# Tuning a minibinder against cyclic pyranopterin monophosphate synthase

The target, cyclic pyranopterin monophosphate synthase from *Clostridium perfringens*: MDNKLTHFDNKGNAVMVDVSNKNETERIAIATGTVKASSETIELIKSDQIGKGDVLGVARVAGIMAMKNTSNLIPMCHPVMITGSSIDFEIDSEKNEIRITATSKVVHKTGVEMEALTGVSIAALTIYDMCKAVDKRMVIGDIHLVKKLGGKSGEFNF

The starting minibinder, 66 residues long: SKNLTPEERPFQEMAEHAAKLFRGFGFTAQKVQEQLDDPNLTGSLTKREIKIARKIHEVIFAVENS

Predicted complex (target, then binder):
Amino acid sequence: MDNKLTHFDNKGNAVMVDVSNKNETERIAIATGTVKASSETIELIKSDQIGKGDVLGVARVAGIMAMKNTSNLIPMCHPVMITGSSIDFEIDSEKNEIRITATSKVVHKTGVEMEALTGVSIAALTIYDMCKAVDKRMVIGDIHLVKKLGGKSGEFNF
Amino acid sequence: SKNLTPEERPFQEMAEHAAKLFRGFGFTAQKVQEQLDDPNLTGSLTKREIKIARKIHEVIFAVENS
Repeated sequence: MDNKLTHFDNKGNAVMVDVSNKNETERIAIATGTVKASSETIELIKSDQIGKGDVLGVARVAGIMAMKNTSNLIPMCHPVMITGSSIDFEIDSEKNEIRITATSKVVHKTGVEMEALTGVSIAALTIYDMCKAVDKRMVIGDIHLVKKLGGKSGEFNF
Repeated sequence: SKNLTPEERPFQEMAEHAAKLFRGFGFTAQKVQEQLDDPNLTGSLTKREIKIARKIHEVIFAVENS
């Protein structure tokens, strides 16, 4: 009879795995991405003239909420209690792009890089969707992890 | 609605569009309300963005209970 139980000692006794020794640490992840658009679209976004609404405000709300709900979008992510979140936009009118930067902070046993990446991605999709009636050629791109602090892997810098 | 001024209608229409998008991302009225009750979220948003989120919540809630 094959027994598949994962926590038994050599004598078949149940052994409780003590996870209390794994320390929760502060973990920070920063991700970035871009939305490229026409110069006309960029100016409309800067002046809040897309659909008479605040495109970047809606995108920040969507992105931050998505960061805090990443486990509902990314099946292998466990829910984590994010203790700090931000999304910042930088409009570069010479490059005709909006750079999105998401920062996610937690005190936990696991990192939050997927939360930061999800925040960027959902913010970018929100900008796209709100502007697509006036710009059919927008490009979402350059989505990547910028920096990771904390955890057993140590610091990562792109 | 007949109760919206010409100035109020663009905000309502923006929120209705955004609510469809949020529902597409899987946000329920309950999830949005839980986030609005979280000081870490409200501390990350401007006063206008909180107003946007509350309006989006109203629209999602109304759709769920229609």

The site centers on a target helix that presents nonpolar Val58, Val61, Ala62, Ile64 and Met65, bordered by charged Asp54, Arg60 and Lys68. Nearby on the target lie a helix carrying Ile122, Thr126 and Asp129, and a strand carrying Thr83 and Ser85. The binder covers the nonpolar surface with Phe22, Phe27, Leu41, Leu45 and Ile52, while its Asp38, Arg48 and Glu49 pair with the bordering charges.

All structures and binding effects here come from computation, not measurement. Each trial is compared with the baseline, the best design so far.

## Around the target's central helix

Trial 1 introduces L21N, V32W, L41Y and E49W. Predicted affinity for the target worsens greatly. In the baseline, binder Val32 and Leu41 both rest on target Met65, binder Leu21 lies against target Thr126, and binder Glu49 forms a salt bridge with target Arg60. The variant cannot be placed reliably, so its contacts are unknown. Crowding by the new rings and loss of the charge pair are plausible causes.

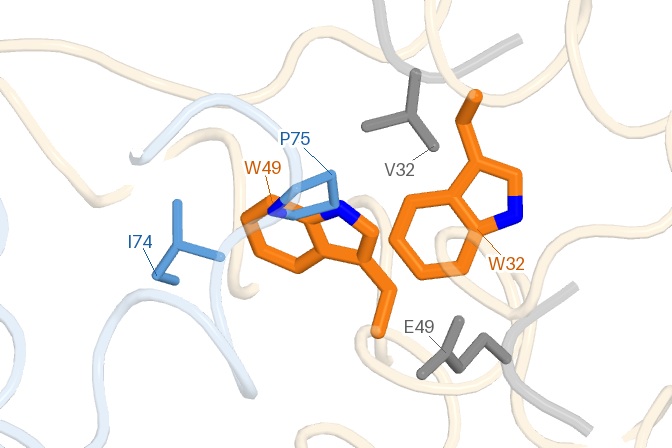
E49W and V32W near target Ile74 and Pro75, with the old binder laid onto the new pose, old side chains in gray, new ones in orange and target residues in blue. These views use one predicted model apiece and draw its polar contacts as dashes; the text follows the consensus of the predictions, so the two can differ.

Trial 2 makes two substitutions, M14R and N40Y. The predicted outcome for binding is essentially no change. Arg14 gives up methionine's contact with target Val58 and forms a salt bridge with target Asp48, while Tyr40 keeps target Thr83 and also reaches Met81. Elsewhere, binder Phe27 and Leu41 lose some packing, so gains and losses may cancel. The baseline stands.

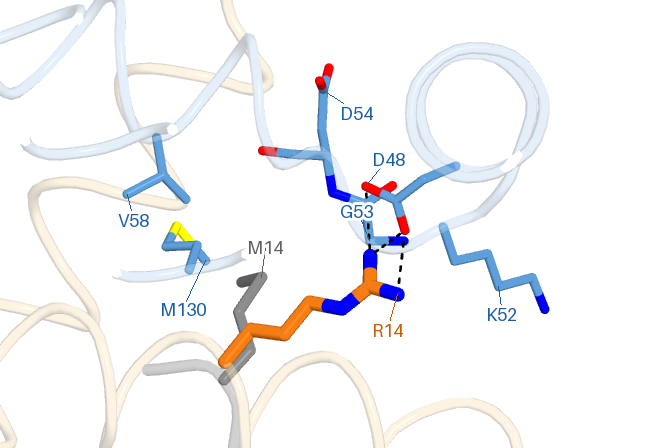
M14R among target Asp48, Lys52, Gly53, Asp54, Val58 and Met130.

In trial 3, modelled affinity after F27V, L41W, L45E and I52R is sharply reduced. All four original side chains lie against the central helix, with binder Leu45 on target Val61 and binder Ile52 on target Val58. Placing charges over these nonpolar residues is likely to be costly, but no dependable pose emerges to confirm this. The variant is discarded.

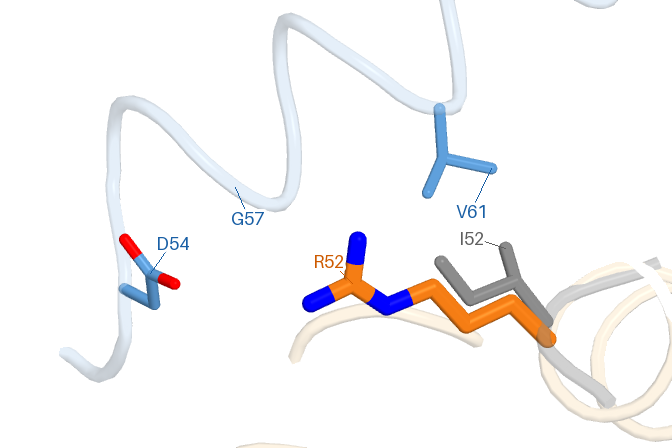
I52R near target Asp54, Gly57 and Val61, with the old binder laid onto the new pose.

When trial 4 introduces H17Y, F22W, F27N and L41E, the complex is predicted to be far weaker. Again the binder's position is uncertain. In the baseline, which is kept, its Phe22, Phe27 and Leu41 all meet target Met65. Enlarging one and making the others polar probably spoils the hydrophobic enclosure around that methionine.

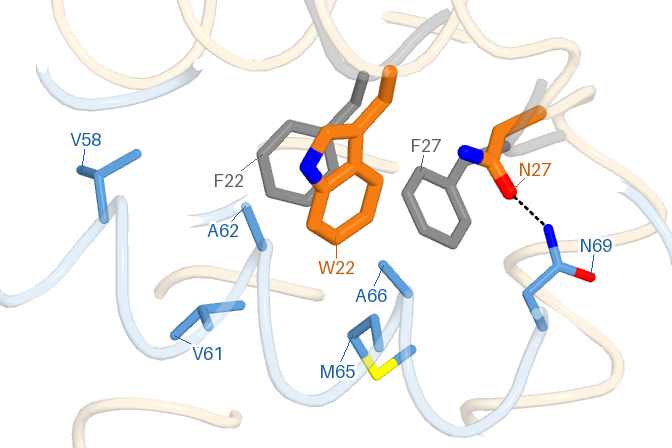
F22W and F27N beside target Val58, Val61, Ala62, Met65, Ala66 and Asn69.

The trial 5 variant, with A18V, K31N, S44Q and L45Y, is expected to bind about as well as the baseline. Val18 sits more fully on target Val58, Asn31 hydrogen bonds to target Asn72, Gln44 reaches target Lys68, and Tyr45 covers target Val61 and Ile64. However, binder His17 and Leu21 lose their hold on target Asp129, which may offset the additions. None of these substitutions is retained.

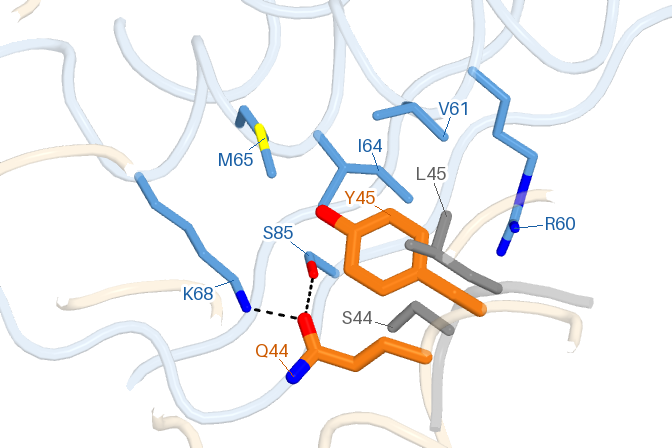
S44Q and L45Y with target Arg60, Val61, Ile64, Met65, Lys68 and Ser85.

Trial 6 tests A18W, F27V, Q35D and I52Y. Computed affinity falls steeply. Asp35 forms a salt bridge with target Lys68 but loses glutamine's packing and backbone hydrogen bond at target Met65. Where alanine only grazes target Val58, Trp18 extends to target Ala62, Ile122 and Thr126. The binder shifts, suggesting that the added bulk does not fit the original arrangement, and the starting design remains the baseline.

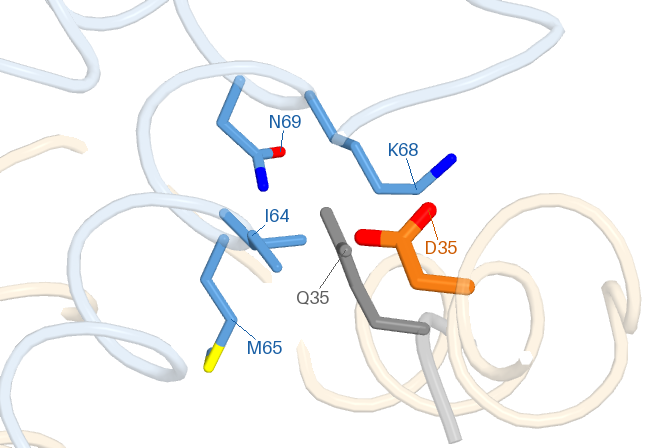
Q35D beside target Ile64, Met65, Lys68 and Asn69.

## The flanks near target Lys52 and Thr83

Trial 7 changes the binder by M14R and K31M, with no appreciable effect on predicted binding. This time Arg14 pairs with target Asp54, replacing methionine's contacts with target Gly53 and Val58. Met31 lies against target Asn69, which the lysine only brushes, but binder Phe27 loses that same residue. Contacts seem to be exchanged without net benefit, and neither substitution is kept.

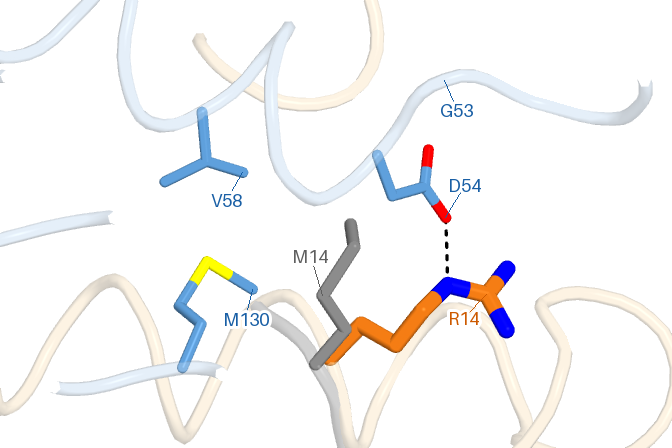
M14R with target Gly53, Asp54, Val58 and Met130.

In trial 8, predicted affinity after P10A and N40Y is improved. Ala10 touches target Lys52 as proline does, Tyr40 stays on target Thr83, and the backbone of binder Ser44 gains a hydrogen bond to target Arg60. These contacts explain little, since Tyr40 and the same bond also appear in the neutral trial 2. Alanine may suit the binder's first helix better than proline, although P10A is not tested alone. Both substitutions enter the baseline.

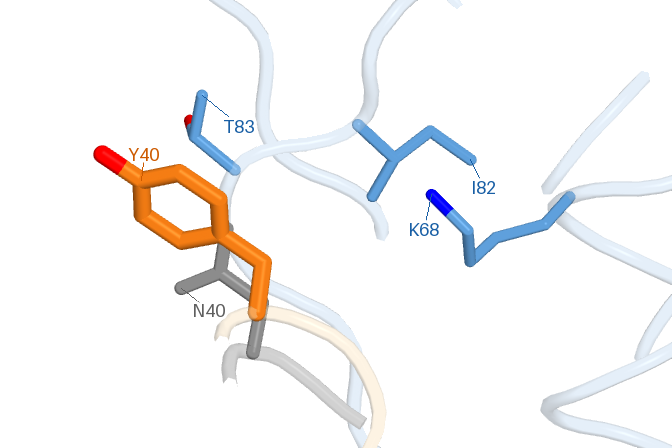
N40Y near target Lys68, Ile82 and Thr83.

## The binder's first helix and adjoining loop

When A15M and F27W are introduced in trial 9, the modelled complex is about as tight as before. Trp27 stays on target Met65 and trades Asn69 for Ala62 and Ala66, while Met15 just reaches target Val58. Binder Met14 and Phe25 lose packing, perhaps cancelling any benefit of the larger ring. The baseline is unchanged.

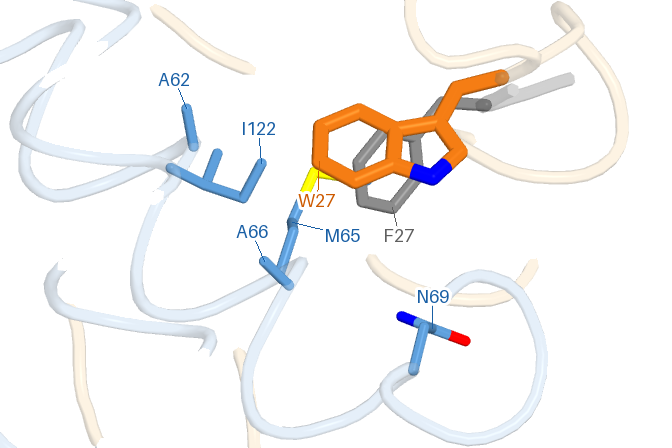
F27W with target Ala62, Met65, Ala66, Asn69 and Ile122.

The trial 10 variant, carrying M14R, F27W, Q35L and E49D, is predicted to be a stronger binder. Arg14 forms a salt bridge with target Asp48 and touches Met130, and Trp27 adds target Ala66 to phenylalanine's contacts. Leu35 exchanges glutamine's hydrogen bond for a nonpolar fit against target Ile64 and Met65, while the shorter Asp49 preserves the salt bridge with target Arg60.

Because M14R and F27W have appeared in neutral variants, Leu35 or Asp49 may make the difference, but so may the combination. All four are carried forward.

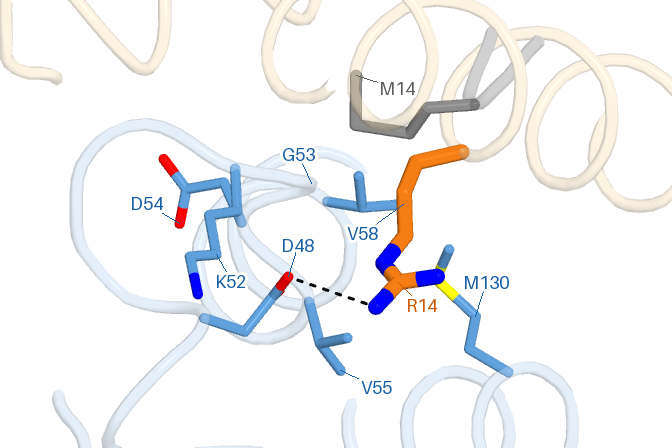
M14R surrounded by target residues including Asp48, Lys52, Asp54, Val58 and Met130.

Trial 11 places R9Q and A62E in the binder. Predicted affinity is maintained. Neither position makes a lasting contact with the target before or after substitution, which is consistent with the lack of effect. The pair is not adopted.

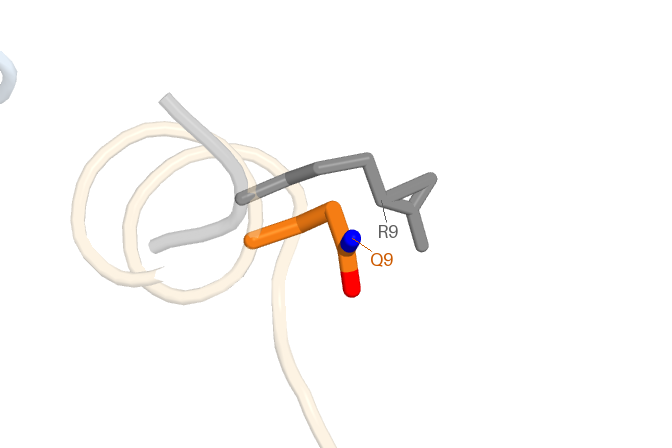
R9Q, with no target residue close enough to be drawn.

Trial 12 makes the substitutions R14E, F22I, W27Y and V32F. The computed outcome for binding is a large decline. Glu14 puts a negative charge near target Asp48, where arginine supplies a complementary one. Ile22 retains target Ala62 but loses Val61 and Met65, whereas Tyr27 and Phe32 both still reach target Met65. Binder His17 also loses its hydrogen bond to target Asp129. Repulsion and thinner central packing are likely contributors, though they cannot be separated. The baseline stays.

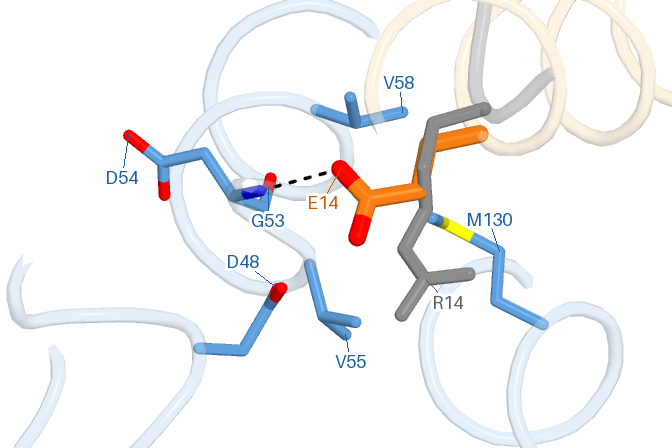
R14E near target Asp48, Gly53, Asp54, Val55, Val58 and Met130.

In trial 13, expected affinity after F11Y, R14T, W27Q and S44T is about the same. Thr14 replaces the salt bridge with a hydrogen bond to the backbone of target Lys52, and Gln27 holds only target Met65. Thr44 reproduces serine's contacts, and Tyr11 skims target Gly51. The variant is not kept, but it suggests that neither Arg14 nor Trp27 is indispensable to the binder.

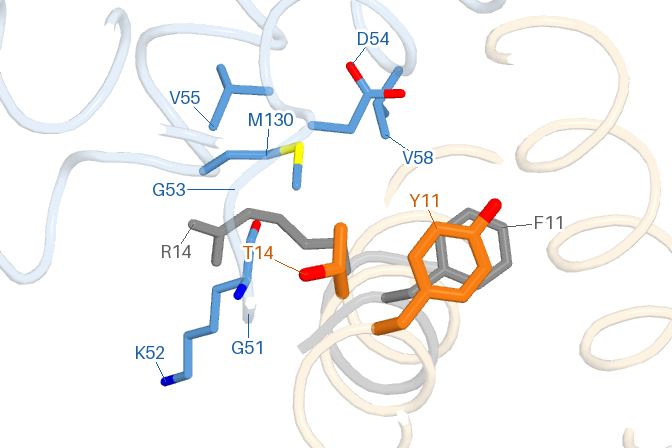
R14T and F11Y with target residues including Gly51, Lys52, Asp54 and Met130.

When trial 14 introduces A15M, T46S, V59I and F61E, the predicted complex is slightly tighter. Met15 lies against target Asp54 and Val58, where alanine has no steady contact, and the other three positions stay clear of the target. Methionine is the most direct explanation, yet it brings no evident gain alongside F27W in trial 9, so context or the remote substitutions may matter. All four join the baseline.

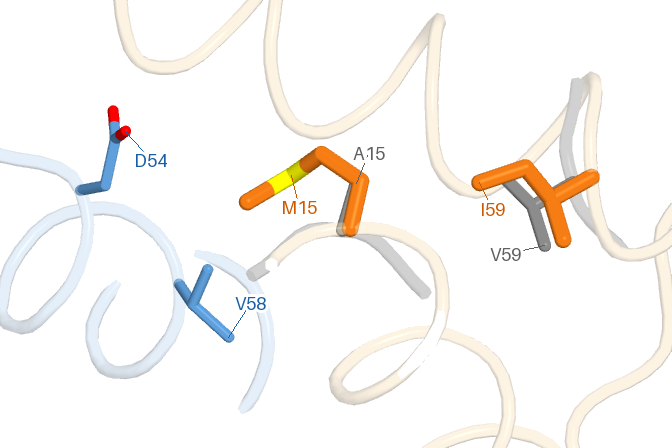
A15M and V59I, shown with target Asp54 and Val58.

The trial 15 variant, with H17Y and W27V, is modelled as a weaker binder. Tyr17 still hydrogen bonds to target Asp129 and adds contact with Met130. Val27 keeps target Met65 but leaves Ala62 and Ala66, and binder Arg14 loses its salt bridge with target Asp48. Reduced coverage may contribute, but glutamine is tolerated at position 27 with similarly limited contact, so valine's branched shape or Tyr17 could be responsible. Both substitutions are dropped.

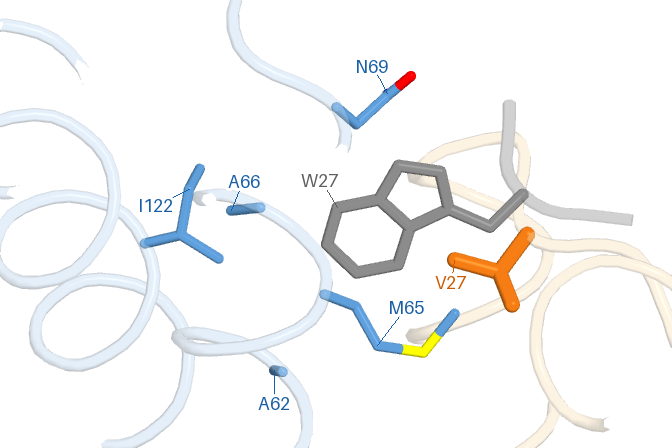
W27V beside target Ala62, Met65, Ala66, Asn69 and Ile122.

## The interface as a whole

The best design is that of trial 14, which is predicted to bind far better than the start. It carries P10A, M14R, A15M, F27W, Q35L, N40Y, T46S, E49D, V59I and F61E.

Its sequence: SKNLTPEERAFQERMEHAAKLFRGFGWTAQKVQELLDDPYLTGSLSKRDIKIARKIHEIIEAVENS

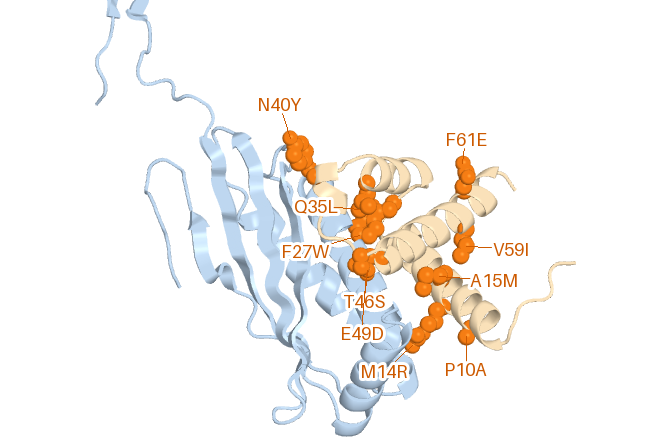
The final complex, with the target in pale blue, the binder in pale orange and side chains that differ from the start as orange spheres.

The predictions favor a fitted hydrophobic face over the target helix from Val58 to Ala66. The binder supplies it through aromatic Phe22 and Trp27, together with Met15, Leu35, Leu41, Leu45 and Ile52. Beside this core, binder Leu21 and Phe25 cover target Thr126 and Ile122, and binder Tyr40 rests on target Thr83.

At the rim, they favor complementary polar groups: an acid at binder position 49 for target Arg60, binder Arg48 for target Asp54, and hydrogen bonding side chains at binder positions 17, 31 and 44 for target Asp129, Asn69 and Ser85. Arginine at binder position 14 suits target Asp48 and Asp54, although uncharged residues are tolerated there.

The warnings all come from combined substitutions, so they are tentative for any one position. Every variant that replaces binder Phe22, Leu41 or Ile52, or puts an aromatic ring at position 32, is predicted to bind far worse, and every variant with Val27 loses ground. Overall, the predictions favor keeping new charges off the nonpolar core, avoiding an acid at binder position 14, and extending the packing without crowding several large rings into the interface at once.